# Substitutions in a minibinder against a tail fiber assembly protein

The target is the tail fiber assembly protein of *Pectobacterium zantedeschiae*.

Target sequence: MGKWVTDLEAQRQTLIVNKKSELNTRLSQASERIQVLSDAIELNLATEEEKNELKAWRNYRLQLSRVDINSEQFVFPDIPSLA

Starting binder sequence: DSLLERLLRAKNGPSKDIARAIREIAKDFRKAGKSERVARWADRLAEFLEAGDFSDLKYPRVVRIAVRLFKRYA

Modelled complex:
């Protein structure tokens, strides 16, 4: 009985660690995409589609900043599909 | 490193020399199989420099931002 409960808590902590690692990876990806697109826009190199891509990545990063990785109903927002 | 050095060496010269350095960078990106998006951005930036179309940005700032942009793909 106690061994079973201890194993379940260890599995839960592993899941939280993995979600936190993925969250940090997604934040880093979003920040890189935003910086690249912002630089291209400042130099007037971006198409209208690329300006819309920036808006999507900024919204995605905002959603990531509001997630609660400890929530049992935690779901990652969708990664923007605009290449 | 060579991409940044070529651009930095041209940054204080005439805009045509800056544009030529950027076009050589675009050629190297395409030969290396790097992102076509970045090569297209480089070509467009060279066209703007050749035409003198950066009236609201000074060339040192243009070069600084371009180095940051292209460094992501070096």
């Amino acid at each position: 009985m106690g061994k079973w409960v201890t194993d379940l808590e260890a599995q839960r902590q592993t899941l939280i660690v993995n979600k936190k690692s993925e969250l940090n990876t997604r934040l880093s990806q979003a920040s890189e995409r935003i910086q690249v697109l912002s630089d291209a826009i400042e130099l007037n190199l971006a198409t209208e589609e690329e300006k819309n891509e920036l808006k999507a990545w900024r919204n995605y990063r905002l959603q990531l900043s509001r997630v609660d990785i400890n929530s049992e109903q935690f779901v990652f927002p969708d990664i923007p599909s605009l290449a | 490193d060579s991409l940044l050095e070529r651009l930095l060496r041209a940054k204080n010269g005439p805009s045509k020399d800056i544009a030529r350095a950027i076009r050589e960078i675009a050629k190297d990106f395409r030969k290396a199989g790097k992102s076509e998006r970045v090569a297209r951005w480089a070509d467009r930036l060279a066209e703007f420099l050749e035409a003198g179309d950066f009236s609201d940005l000074k060339y040192p700032r243009v070069v600084r931002i371009a180095v940051r942009l292209f460094k992501r793909y070096a």

All structures and binding effects described here are computed predictions, and none comes from an experiment.

## R37→Y

The first mutant places tyrosine at position 37, in the binder's third helix, where arginine lies against target E50 and forms salt bridges with E50 and E53. The substitution is predicted to impair binding severely, so the starting design remains the incumbent, the best design so far. The mutant cannot be placed reliably on the target, leaving its contacts unknown. A likely cause is the loss of charge, since neutral tyrosine cannot form salt bridges with glutamates.

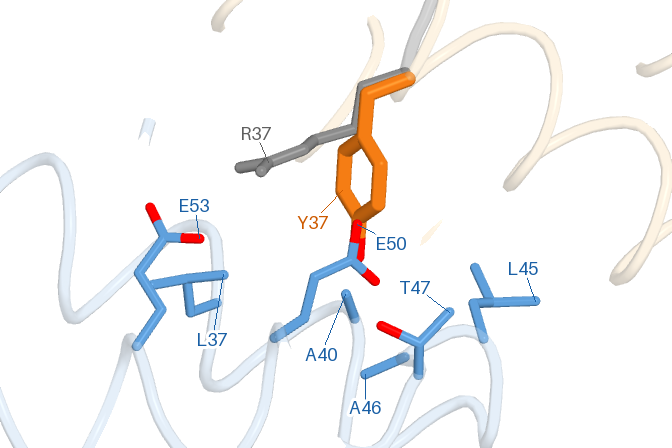
Binder R37→Y overlaid on the earlier pose, with the old side chain gray, the new one orange, and target L37, A40, L45, E50 and E53 among the residues in blue. These views use one predicted model apiece and draw its polar contacts as dashes; only those that persist from model to model count as bonds in the text.

## F48→Q, R68→H and Y73→T

Binder F48 rests on target N44 and L45, while in the fourth helix R68 pairs with target D39 and Y73 touches target V36. Replacing them with glutamine, histidine and threonine is predicted to impair binding greatly. No trustworthy complex emerges. Losing aromatic surface and losing positive charge could both matter, but their effects cannot be separated here.

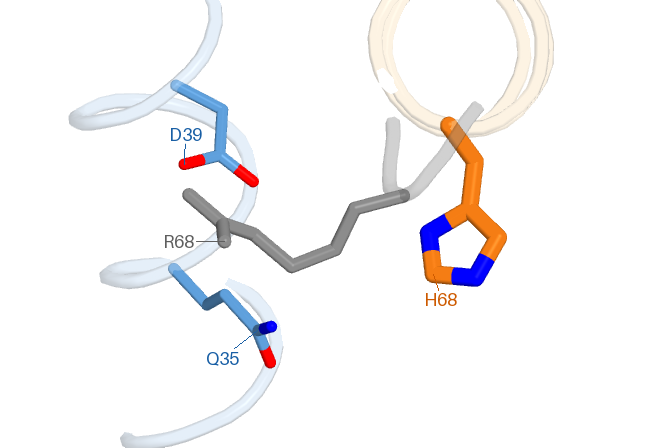
Binder R68→H with target Q35 and D39.

## I65→F

Phenylalanine replaces I65, which sits in the binder's fourth helix against target D39, E42 and L43. A large impairment of binding is predicted, and the mutant's position on the target is uncertain. Both side chains are hydrophobic, so the difficulty is probably shape: a broad, rigid ring may not fit where a compact, branched chain does.

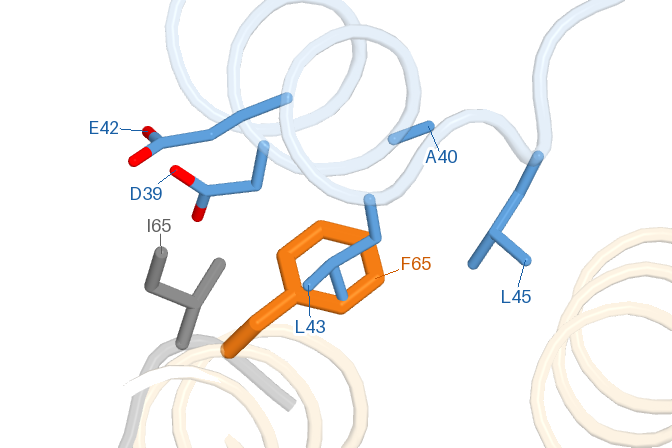
Binder I65→F overlaid on the earlier pose, with target D39, A40, E42, L43 and L45.

## R72→E

Near the end of the fourth helix, binder R72 leans on target V36. Reversing its charge with glutamate is predicted to impair binding sharply. There is no dependable model of the new contacts, but this target helix carries E32 and D39, which may repel an added negative charge.

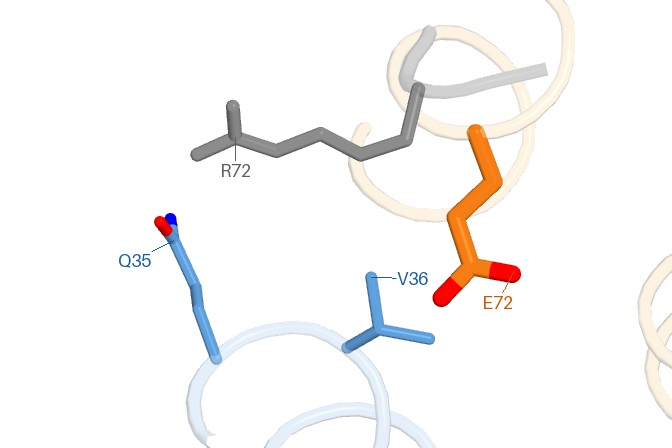
Binder R72→E overlaid on the earlier pose, beside target Q35 and V36.

## R61→N

Binder R61, also in the fourth helix, forms a salt bridge with target E42. Exchanging it for the shorter, neutral asparagine is predicted to improve binding, and this mutant becomes the incumbent.

N61 makes no consistent contact with the target. Elsewhere, however, binder W41 gains packing against target L37, and binder R72 gains a salt bridge with target E32. Releasing the old pairing may let the binder settle into a better position, so a substitution has to be judged across the whole interface.

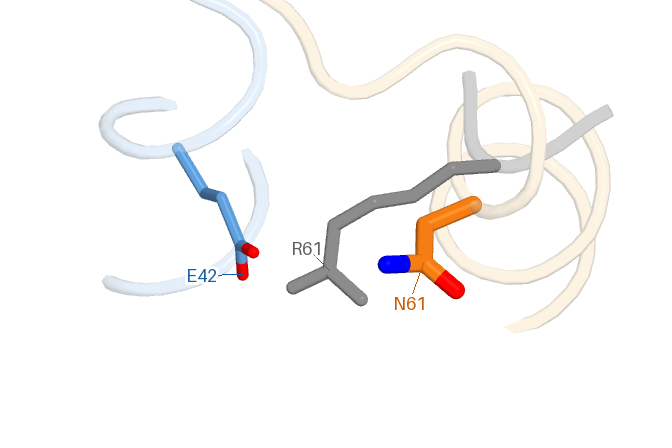
Binder R61→N with target E42.

## L69→F

With N61 carried forward, phenylalanine replaces binder L69, a fourth-helix residue that packs against target V36 and D39. The change is predicted to impair binding heavily.

F69 leaves target V36 and contacts D39, A40, L43 and L45. Binder I65 loses its contact with target E42, while binder R44 gains a hydrogen bond to the backbone of target N44. The ring reaches more of the target, but its bulk probably disturbs the surrounding fit.

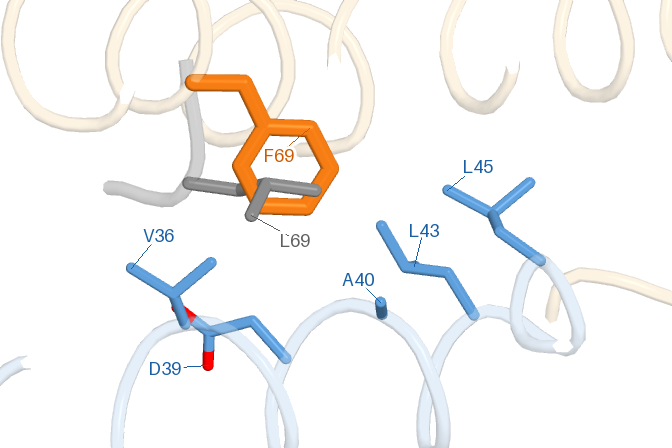
Binder L69→F among target V36, D39, A40, L43 and L45.

## R37→Y in the N61 background

Tyrosine is now tried at position 37 of the new incumbent. Here binder R37 touches target E50, forms salt bridges with E50 and E53, and lies near the target's positively charged R33. Once again, the substitution is predicted to impair binding severely.

Y37 packs against target R33 and V36. Binder R44 picks up a salt bridge with target E50 and trades its packing on target L45 for a hydrogen bond to that residue's backbone. Binder W41 loses its hydrogen bond to target E50, and binder F48 loses contact with target N44. These shifts suggest that R37 helps hold the third helix in place.

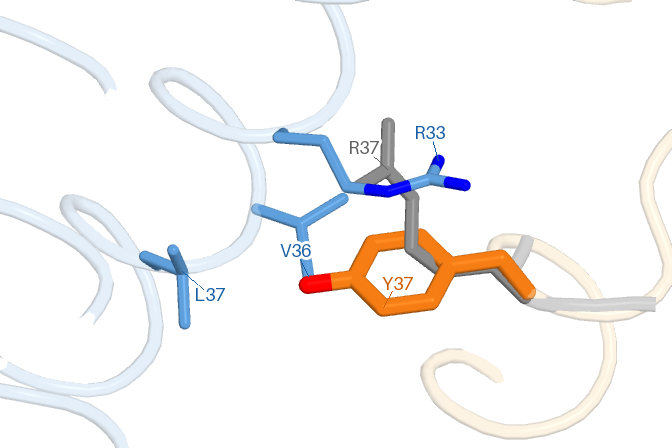
Binder R37→Y, with the old binder overlaid on the new pose, beside target R33, V36 and L37.

## R72→D

This mutant puts aspartate in place of binder R72, which now pairs with target E32. It is predicted to impair binding, and the incumbent stays. D72 sits close to E32, turning an attraction into a likely repulsion, which agrees with the earlier result for glutamate.

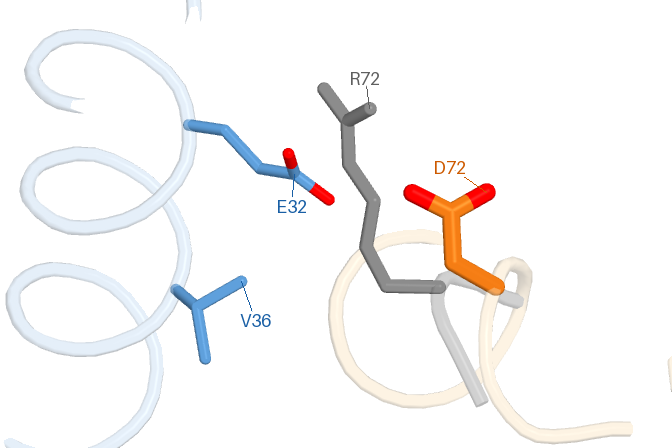
Binder R72→D with target E32 and V36.

## L69→M

Methionine takes the place of binder L69, against target V36 and D39. Predicted binding is essentially unchanged, so leucine is kept. M69 contacts target D39, A40 and L45. Phenylalanine also gave up V36, so that loss alone is unlikely to explain its result. Flexible methionine can probably adapt to a space that a rigid ring cannot.

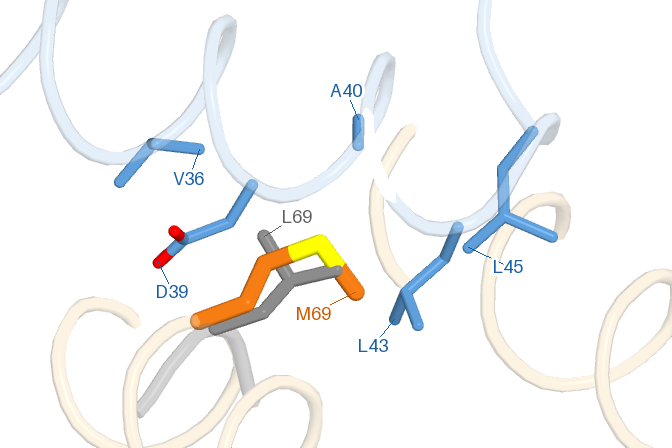
Binder L69→M among target V36, D39, A40, L43 and L45.

## G13→S, S35→P and V62→I

Binder G13 and S35 lie in loops and have no stable contact with the target, while V62, in the fourth helix, rests on target L43. Changing them to serine, proline and isoleucine is predicted to improve binding, and all three substitutions join N61 in the incumbent.

S13 and P35 still do not engage the target, and I62 only grazes L43. Binder L69 gains contact with target A40, while binder R37 stops packing against target E50. These contacts do not clearly explain the gain. Serine and proline might stiffen their loops, but no single substitution can be credited.

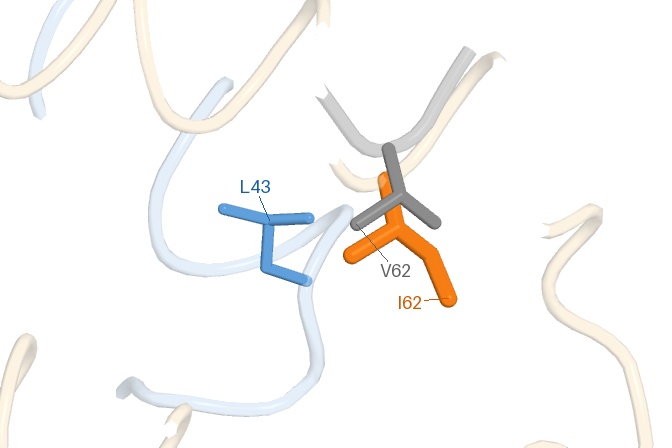
Binder V62→I beside target L43.

## S15→A, F48→K and Y73→F

Alanine replaces binder S15, a second-helix residue without lasting target contacts. Lysine replaces F48, on target N44 and L45, and phenylalanine replaces Y73, on target V36. Together they are predicted to leave binding about the same, and none is kept.

A15 remains uninvolved, and K48 and F73 retain their predecessors' partners. Lysine's hydrocarbon stem may stand in for the ring at 48, and the tyrosine hydroxyl at 73 appears dispensable.

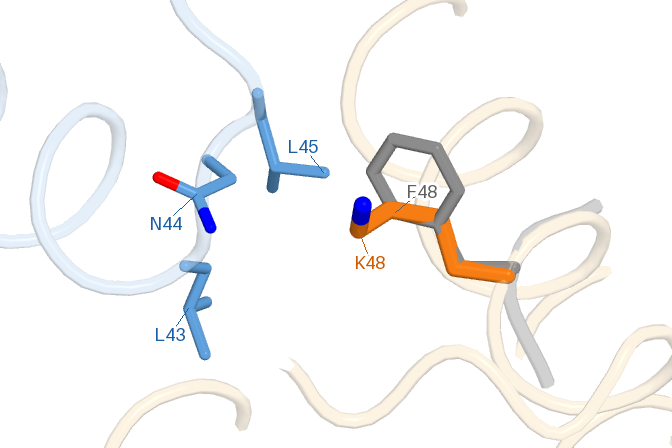
Binder F48→K with target L43, N44 and L45.

## F48→K

This time lysine is the only change, replacing binder F48 where it meets target N44 and L45. No appreciable effect on binding is predicted, and the incumbent stands. K48 touches the same residues, which suggests that this position does not require an aromatic ring.

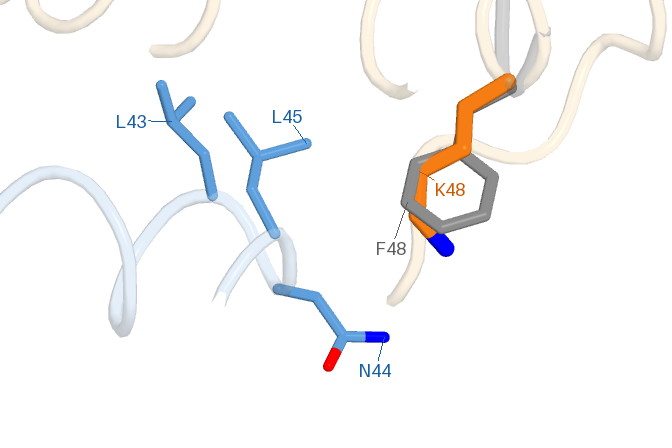
Binder F48→K alone, next to target L43, N44 and L45.

## W41→A, R72→K and Y73→F

From the binder's third helix, W41 spreads across target V36, L37, A40, L45 and E50 and hydrogen-bonds to E50. Binder R72 pairs with target E32 and hydrogen-bonds to Q35, while binder Y73 touches target V36. Substituting alanine, lysine and phenylalanine, respectively, is predicted to impair binding drastically.

No reliable bound arrangement is found. W41→A is the leading suspect, because a methyl group can replace neither tryptophan's broad surface nor its hydrogen bond. It is not tested alone, however, and R72→K may contribute.

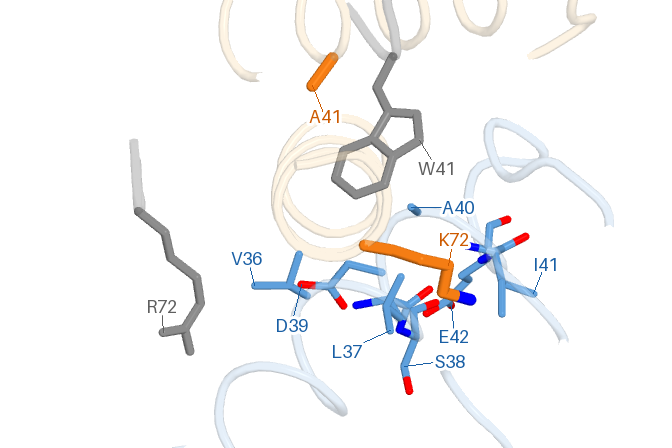
Binder W41→A and R72→K overlaid on the earlier pose, with target residues V36 through E42.

## R68→P, L69→I and Y73→I

In the binder's fourth helix, proline replaces R68, the partner of target D39. Isoleucines replace L69, on target V36, D39 and A40, and Y73, on target V36. The combination is predicted to impair binding greatly, and the new contacts cannot be assigned with confidence. Proline removes a charge and lacks the backbone hydrogen that helical bonding needs, so it may distort the helix. The isoleucines could also fit poorly.

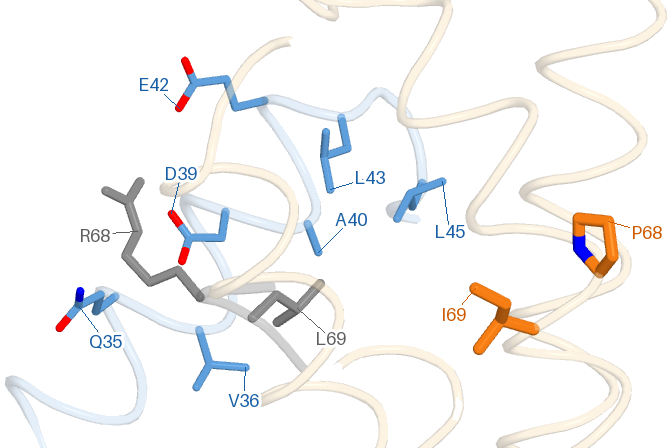
Binder L69→I and R68→P overlaid on the earlier pose, with target residues including V36, D39, A40 and L43.

## L4→I, F48→K and Y73→F

Isoleucine replaces L4, in the binder's first helix and without regular target contact. It comes with lysine for F48, on target N44 and L45, and phenylalanine for Y73, on target V36. Binding is predicted to stay roughly level, so the incumbent is retained.

I4 finds no partner, and K48 and F73 preserve the old packing. Binder R37 regains packing on target E50, and binder R68 adds packing on target D39 and a salt bridge with E42. Added contacts evidently need not improve the prediction.

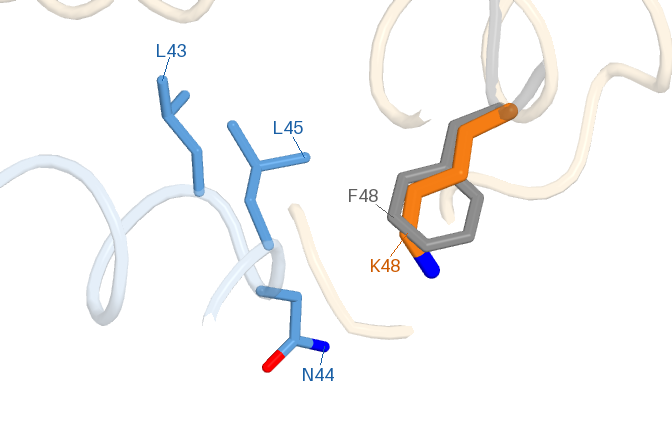
Binder F48→K beside target L43, N44 and L45.

## R37→D, R40→H and L69→Q

Binder R37 pairs with target E53 near target R33, binder R40 pairs with target E50, and binder L69 covers target V36, D39 and A40. Changing them to aspartate, histidine and glutamine is predicted to impair binding severely, with no credible bound structure.

Each substitution has a plausible cost. Aspartate would face an acidic patch, histidine is mostly uncharged at neutral pH, and glutamine brings a polar group to a largely nonpolar contact. Their individual shares are unknown.

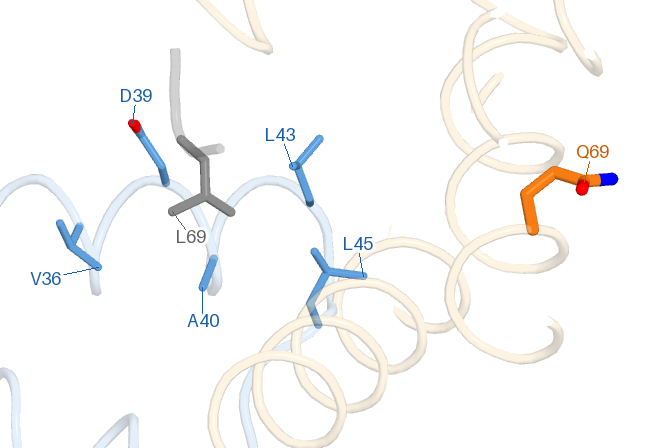
Binder L69→Q overlaid on the earlier pose, among target V36, D39, A40, L43 and L45.

## L4→I

Binder L4, which has no persistent target contact, is changed to isoleucine by itself. The prediction is for little or no change in binding, and leucine stays. I4 does not engage the target either. Binder L69 loses contact with target A40, suggesting that this particular contact is not decisive.

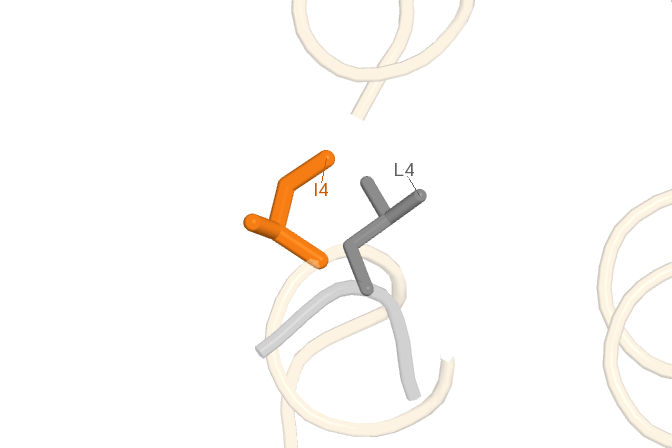
Binder L4→I, with no target residue near enough to be drawn.

## The resulting design

The best design overall carries R61→N together with G13→S, S35→P and V62→I, and is predicted to bind better than the starting design.

Final binder sequence: DSLLERLLRAKNSPSKDIARAIREIAKDFRKAGKPERVARWADRLAEFLEAGDFSDLKYPNIVRIAVRLFKRYA

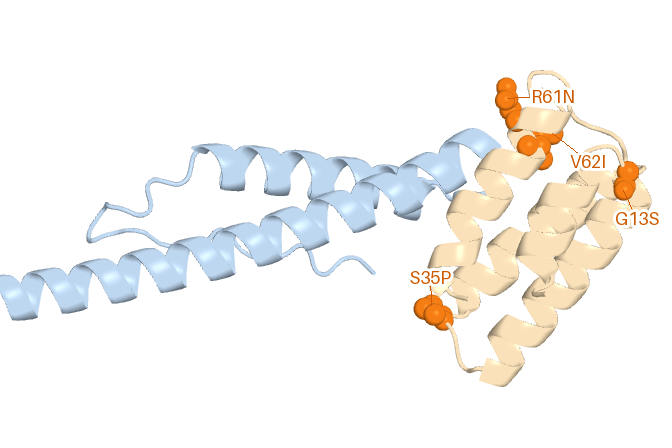
The final complex, with the target pale blue, the binder pale orange, and side chains that differ from the start shown as orange spheres.

## What this target wants from a binder

The predictions favor nonpolar packing on target V36, L37, A40, L43 and L45, bordered by positive charges that meet the target's acidic residues. The binder's third and fourth helices supply most of this.

For packing, the favored binder has a broad, hydrogen-bonding tryptophan at 41, a compact isoleucine at 65, and leucine or methionine at 69. Position 48 accepts phenylalanine or lysine, and 73 appears to accept tyrosine or phenylalanine. Binder R44 and L45 also rest on target L45, and binder L57 on target E42 and L43, although these positions are never varied.

For charge, the predictions favor binder arginines at 37 and 72, facing target E53 and E32. Binder R40 and R68 pair with target E50 and D39, but as with W41, their replacement is tested only in combined mutants. Position 61 is an exception, where asparagine does better than a salt-bridging arginine.

The predictions argue against tyrosine at 37, acidic residues at 72 and phenylalanine at 65 or 69. With less certainty, they also discourage shrinking W41, making position 69 polar or placing proline at 68.